# Varying an antibody Fv against photosystem II extrinsic protein V

The binder covers a short strand near the target's N-terminus, the charged helix that follows it, and the acidic start of a neighbouring helix. The target is photosystem II extrinsic protein V from Cyanidium caldarium, and the binder is an antibody Fv. All structures and changes in binding described here are computed, not measured.

Target sequence: IEVAKDTNGGILNIAPEQLKRGKRLFNSHCSSCHVGGITKTNPNIGLDLESLSLATPPRNNLDALVDYMKNPTTYDGSESIAQIHPSIASSDIFPKMRDLSEDDLYAIAAHILTQPQIQAEKWGGGKIYYTKRSM

Starting Fv: VH: EVQLVQSGAEVKKPGSSVKVSCKASGGTSDNYFVSWVRQAPGQGLEWMGAIISKYGATNYAQKFQGRVTITADESTSTAYMELSSLRSEDTAVYYCARLDSDEDLNLYWGQGTLVTVSS VL: NFMLTQPHSVSESPGKTVTISCTRSSGSIRSAYVQWYQQRPGSAPTTVIYESNKRPSGVPDRFSGSIDSSSNSASLTISGLKTEDEADYYCQSVDFRHSKYIFGGGTKLTVL

Computed backbone of the complex, before any changes:
Amino acid sequence: IEVAKDTNGGILNIAPEQLKRGKRLFNSHCSSCHVGGITKTNPNIGLDLESLSLATPPRNNLDALVDYMKNPTTYDGSESIAQIHPSIASSDIFPKMRDLSEDDLYAIAAHILTQPQIQAEKWGGGKIYYTKRSM
Amino acid sequence: EVQLVQSGAEVKKPGSSVKVSCKASGGTSDNYFVSWVRQAPGQGLEWMGAIISKYGATNYAQKFQGRVTITADESTSTAYMELSSLRSEDTAVYYCARLDSDEDLNLYWGQGTLVTVSS
Amino acid sequence: NFMLTQPHSVSESPGKTVTISCTRSSGSIRSAYVQWYQQRPGSAPTTVIYESNKRPSGVPDRFSGSIDSSSNSASLTISGLKTEDEADYYCQSVDFRHSKYIFGGGTKLTVL
Repeated sequence: IEVAKDTNGGILNIAPEQLKRGKRLFNSHCSSCHVGGITKTNPNIGLDLESLSLATPPRNNLDALVDYMKNPTTYDGSESIAQIHPSIASSDIFPKMRDLSEDDLYAIAAHILTQPQIQAEKWGGGKIYYTKRSM
Repeated sequence: EVQLVQSGAEVKKPGSSVKVSCKASGGTSDNYFVSWVRQAPGQGLEWMGAIISKYGATNYAQKFQGRVTITADESTSTAYMELSSLRSEDTAVYYCARLDSDEDLNLYWGQGTLVTVSS
Repeated sequence: NFMLTQPHSVSESPGKTVTISCTRSSGSIRSAYVQWYQQRPGSAPTTVIYESNKRPSGVPDRFSGSIDSSSNSASLTISGLKTEDEADYYCQSVDFRHSKYIFGGGTKLTVL
């Protein structure tokens, strides 16, 4: 399954071994807040491609997601949120992050980016248009 | 069990192309991963690239980028590897290797196809 | 990218135990699955270990795989060596940054 590597048009086809590892790691490290690609603490901003693409910087590629898991920021990119979001930078607060290598982060990122093609609308909880009132 | 049968040995001249086929039988998945791996005489295994059949998506080793094309025909359960601009150092046995499941990552190997490049 | 380094050759007597190492040059060996392939002379490779420590159906339980994080290596262990185990053995893993297969250089096992 193809995903964007970076913002420069790089494309990668993800090997099955990477997908299997990424699924396991996502479930063990991320799913408490992000099961099904949602964000339980902020349901308006999930892990669907649209939400990732509208972040600053855009997070709809492997390198940018790995960067986020190292040094998470607000959606507009203006501040670090490492104090409140699990990351490599905050592994003293979030000890589960201590056992993740950079390879593991690339596996998790690959899982996130492939789920829209596999699960379609089910990934990200059937999005609501962010700039309009809920129906 | 998945069984892989490759096309027969070929003798090619430098500058030409070769297309090796890899037909699967006994497989049950409509979404499978096929790698192509070659082995020059007396040498080790060298990964060339792979395809995921459902999406037609490919990934190539940098050494072969621009010379290798990997394709799949789901209707016949056959994967193909084409190597162009052949040189004498491309003389090798070419193997296909297939994962038939995204859960059980056990590769099944074809019997190999000898490609000899000589003038 | 990383490399997987194997010894060029190992030898041991029938009935004994041999261990073949596969050392990863950078990044962590435990992050990605490690496969082991057996190739007898004149034959195609066959999988003897996948997902670091699983055996395909038909592979004897005297073949085992393990990971050692402290040496950043994987190992294939063959106990109760038989003459038919004489083969080349290759380890393989995946570079998750580029999603590409990486093979070790291979180890020739001689059973004396």

Numbering is sequential along each chain. Binder residues carry the prefix VH or VL, and unprefixed residues belong to the target. Each mutant is built on and compared with the incumbent, the best design so far.

## CDR-L1 and the charged helices

The first mutant is VH E103→W + VL Y33→E + VL H98→Y. VH E103 makes a backbone hydrogen bond to K20, VL Y33 lies against E17, K20 and R21, and VL H98 only grazes K5 and L12. Predicted affinity is about unchanged, so the starting design stays. The tryptophan keeps the backbone bond and the new tyrosine rests on K5, while VL E33 gives up the old ring's packing. Gains and losses may cancel.

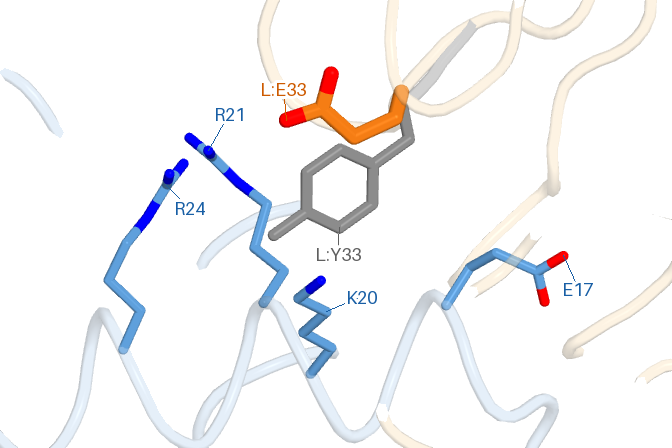
VL Y33→E near E17, K20, R21 and R24, with the old side chain gray, the new one orange and target residues blue. Only one of the repeated predictions is pictured each time, with dashes for its possible hydrogen bonds; the description keeps to bonds found in a majority of the models.

Next comes VL R30→H + VL S31→N. The arginine bonds to the D99 backbone but sits near the like-charged R21. The serine touches D103 and hydrogen-bonds to S101, D104 and, by a backbone bond, R21. The pair leaves predicted affinity level and is set aside. The histidine makes no lasting contact, while the asparagine retains R21 and D104. Relief of charge repulsion may offset the lost bonds.

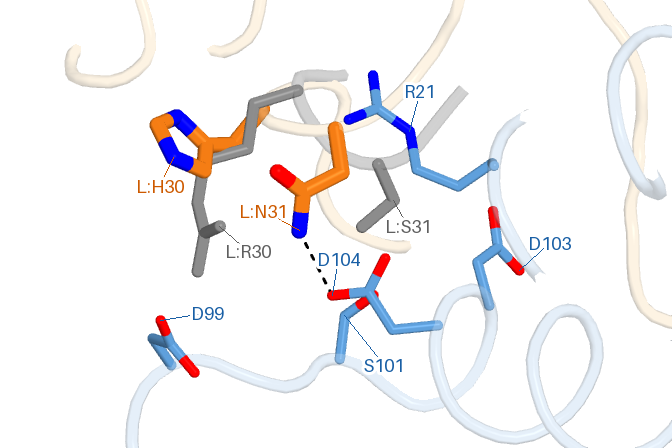
VL R30→H + VL S31→N beside R21, D99, S101, D103 and D104.

## CDR-H2 at the strand, and the loops around K20

In VH A57→S + VL S28→N, the original alanine rests on E2 and N13, with a backbone bond to N13, and the original serine just reaches S101 and D103. Predicted affinity probably falls, and the incumbent stands. VH S57 hydrogen-bonds to N13 and the I1 backbone, VH I52 loses its contact with N13, and VL N28 remains peripheral. These contacts offer no clear explanation.

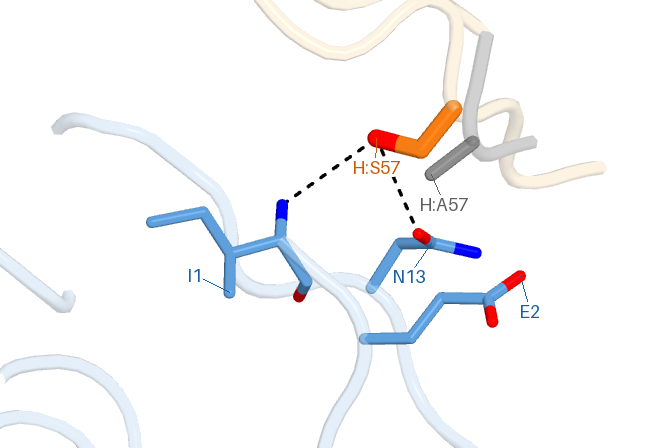
VH A57→S with I1, E2 and N13.

VH E103→D + VL Y33→W shortens the acid whose backbone bond reaches K20 and enlarges the ring covering E17, K20 and R21. The modelled complex is about as stable as before, so neither replacement is kept. The aspartate adds a salt bridge to K20, but the tryptophan covers only K20 and R21, and VH L105 leaves P16. The new charge pair may merely make up for lost packing.

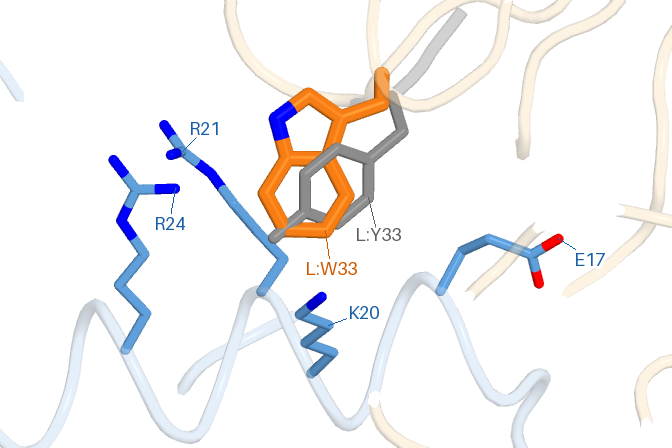
VL Y33→W with E17, K20, R21 and R24.

VH A57→S alone revisits the alanine lying on E2 and N13. It is predicted to stabilize the complex, and this mutant becomes the incumbent. The serine stays against E2 and hydrogen-bonds to N13, while VH T58 gains a backbone bond to N13 and VH I52 loses contact with it. A small hydroxyl probably suits this polar strand. The earlier pairing suggests that VL S28→N was unhelpful in that background.

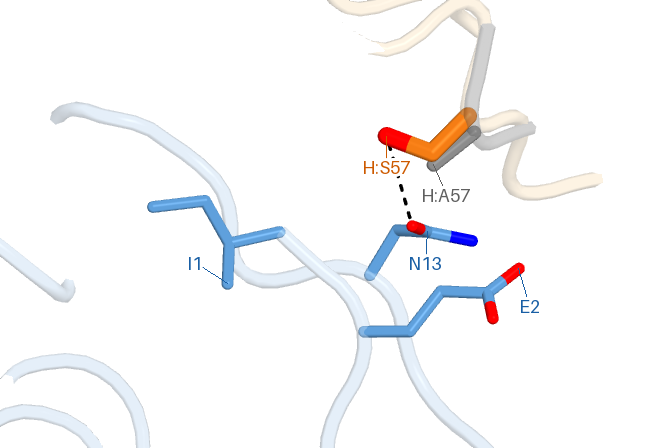
VH A57→S beside I1, E2 and N13.

## The CDR3 loops and CDR-L1 along the helices

VH L99→G + VL F96→L + VL R97→K alters both CDR3 loops. VH L99 rests on P16, and VL R97 pairs with E102 and leans on Y106. VL F96 spans both helices, touching E17, Q18, R21, D103 and A107, with a backbone bond to Q18. Predicted affinity falls sharply, and the mutant is dropped. It cannot be placed reliably on the target, so its contacts are unknown. Shrinking two hydrophobic side chains may leave gaps, though no single replacement can be blamed.

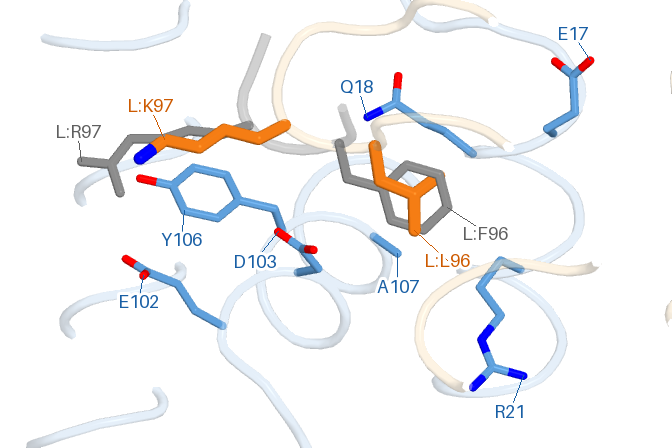
VL F96→L + VL R97→K among E17, Q18, R21, E102, D103, Y106 and A107.

VL F96→W changes only that ring between the helices. The replacement is predicted to destabilize the complex severely and is not kept. Again no trustworthy binding geometry emerges. The bulkier indole probably does not fit the space that holds a phenyl ring.

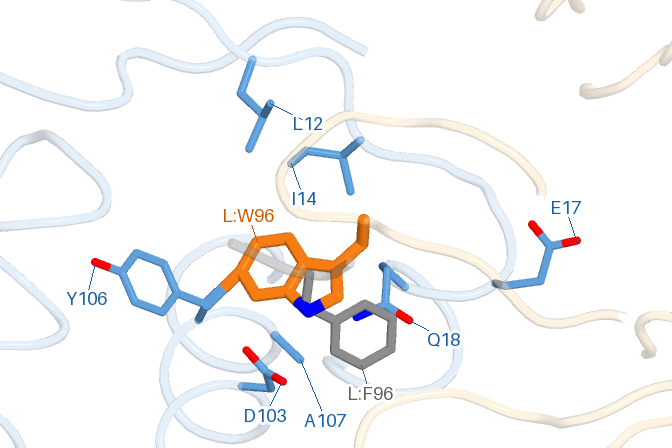
VL F96→W with E17, Q18, D103, Y106 and A107.

The next mutant is VL S31→Y + VL Y33→D + VL H98→W. The serine bonds to R21, S101 and D104, the tyrosine covers E17, K20 and R21, and the histidine skims K5 and L12. Predicted affinity hardly moves, and the incumbent remains. VL Y31 keeps the R21 backbone bond and reaches L25, D99, L100 and D104. VL D33 forms a salt bridge with R21, and VL W98 settles on K5 and L12. This region seems able to trade one set of contacts for another.

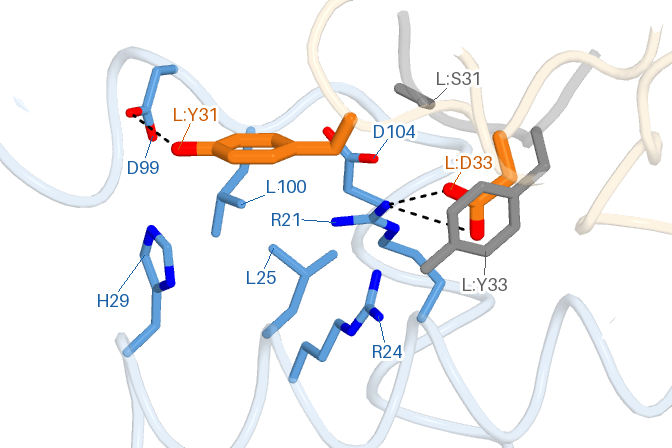
VL S31→Y + VL Y33→D near R21, L25, D99, L100 and D104.

VH Y55→M + VH L99→Y + VL V94→H replaces residues that touch I1, P16 and E17, respectively. A large fall in predicted affinity rules it out. With no dependable model of the complex, the cause is uncertain, but tyrosine and histidine may crowd the start of the helix.

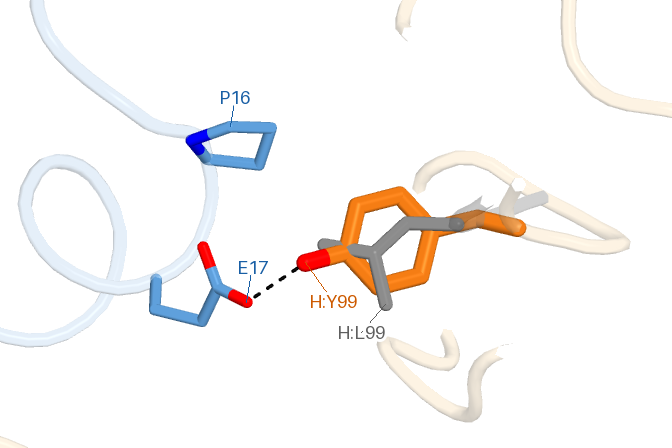
VH L99→Y next to P16 and E17.

In VH D102→F + VL R30→K, both outgoing residues make only glancing contact in the incumbent, the aspartate with K20 and the arginine with R21 and D99. Predicted affinity rises, and both replacements are carried forward. The phenylalanine lies against P16 and L19, whereas the lysine merely brushes R21. Covering that nonpolar patch is the likeliest reason, although neither replacement is tested alone.

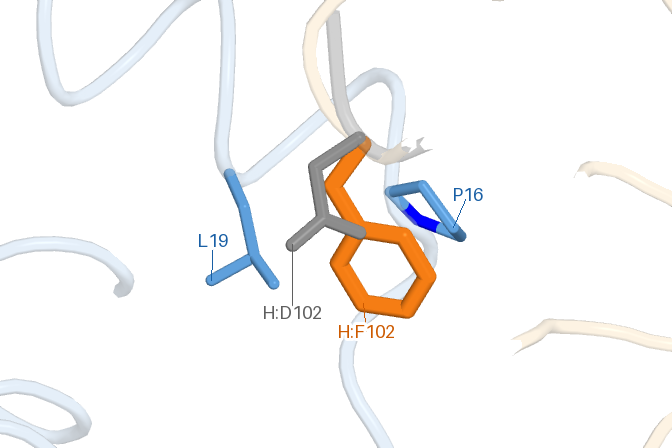
VH D102→F with P16 and L19.

VH F102→L + VL F96→H exchanges the ring on P16 and L19 and the ring between the helices. Predicted stability is much the same, so both phenylalanines stay. The leucine keeps P16 but loses L19. The histidine preserves the Q18 backbone bond and most of the old packing, and adds a hydrogen bond to the D103 backbone. Its single flat ring probably fits where tryptophan's double ring does not.

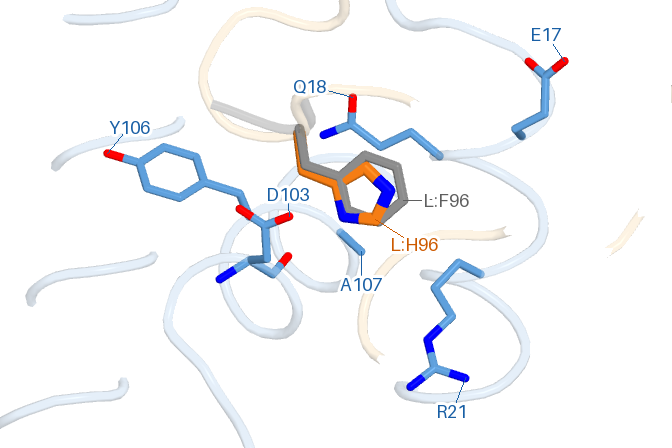
VL F96→H among E17, Q18, R21, D103, Y106 and A107.

## The loops around N13 and D103

VH I52→T + VH E103→Q + VL S28→N involves three loops. The isoleucine grazes I1 and I14, the glutamate has a backbone bond to K20 and a salt bridge to K23, and the serine has a backbone bond to D103. Together the replacements are predicted to stabilize the complex, giving a new incumbent. VH T52 hydrogen-bonds to N13, and both backbone bonds survive, though the salt bridge goes. VH F33 now touches A15, and VH S57 gains packing against N13. A better polar fit around N13 is plausible, but the credit cannot be divided.

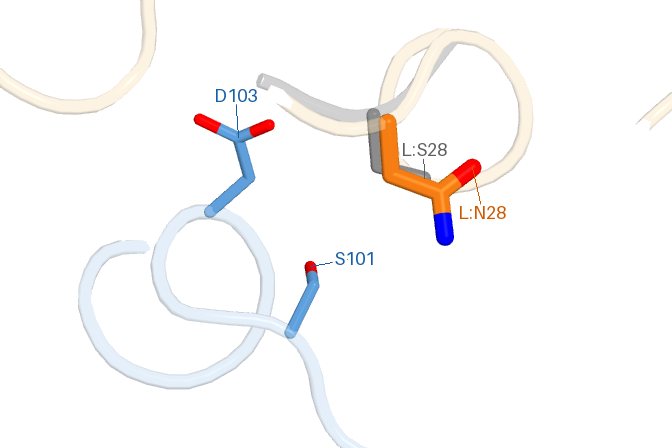
VL S28→N beside S101 and D103.

VH F33→Y + VH Y55→F + VL S31→Y changes a ring on A15 and P16, a ring on I1, and the serine bonded to R21, S101 and D104. Predicted affinity falls, and the incumbent holds. VH Y33 keeps its packing, but VH F55 loses I1, and VL Y31 trades side-chain hydrogen bonds for packing. A bond from VH S57 to N13 and one from VL N28 to D103 also disappear. Since VL Y31 was tolerated in another combination, the losses along the strand may matter more.

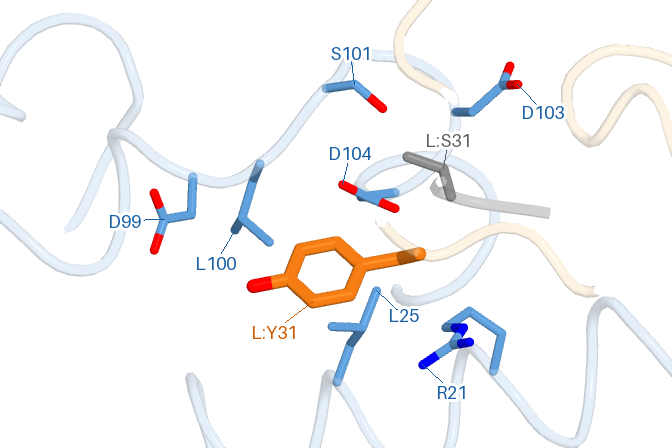
VL S31→Y with R21, L25, D99, S101, D103 and D104.

VL F96→K + VL S99→R + VL Y101→T lies wholly in CDR-L3. The phenylalanine bridges the helices, the serine bonds to Q18 and the backbone of N13 and A15, and the tyrosine bonds to E17. Predicted affinity drops steeply, and the mutant is discarded. Its position on the target is unreliable. Losing two rings and putting long cations into close-fitting sites probably disrupts the centre of the interface.

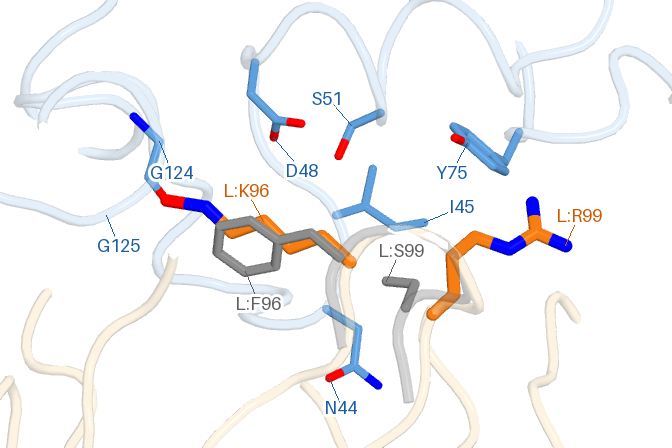
VL F96→K + VL S99→R, with the old binder laid onto the new pose, near N44, I45, D48, S51, Y75, G124 and G125.

## The whole interface

The best design carries VH I52→T + VH A57→S + VH D102→F + VH E103→Q + VL S28→N + VL R30→K. Its predicted affinity is far above that of the start, and its interface is modelled with confidence.

Final Fv: VH: EVQLVQSGAEVKKPGSSVKVSCKASGGTSDNYFVSWVRQAPGQGLEWMGAITSKYGSTNYAQKFQGRVTITADESTSTAYMELSSLRSEDTAVYYCARLDSFQDLNLYWGQGTLVTVSS VL: NFMLTQPHSVSESPGKTVTISCTRSSGNIKSAYVQWYQQRPGSAPTTVIYESNKRPSGVPDRFSGSIDSSSNSASLTISGLKTEDEADYYCQSVDFRHSKYIFGGGTKLTVL

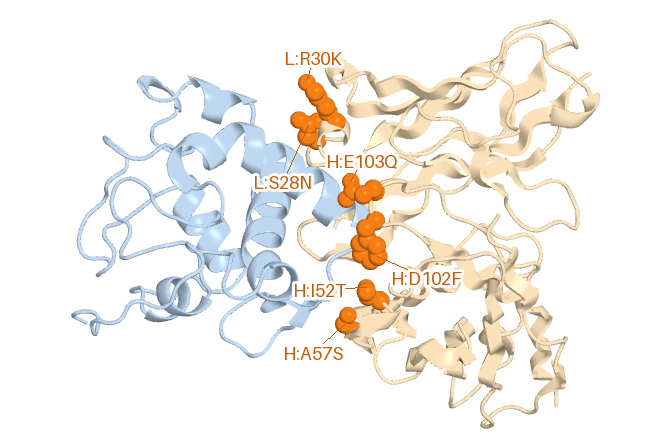
The final complex, with the target pale blue, the binder pale orange and side chains that differ from the start as orange spheres.

The predictions favor a single flat ring at VL 96, between the helices: phenylalanine, or perhaps histidine. They also favor keeping the residues fitted around P16, E17 and Q18, namely VH L99, VL V94, VL S99 and VL Y101, along with the VL R97 salt bridge to E102, although these were changed only in groups.

Around that core, the favored designs offer N13 small hydroxyl side chains at VH 52 and VH 57, and cover the P16 and L19 patch with a hydrophobic residue at VH 102. VH 103 accepts varied side chains, probably because its backbone bond to K20 persists, and VL 33 also tolerates change. New salt bridges to K20 or R21 come with no net predicted gain in the combinations tried. The predictions argue against tryptophan at VL 96, long positive side chains at VL 96 and VL 99 together, and combinations that greatly shrink or enlarge the core residues facing P16 and E17.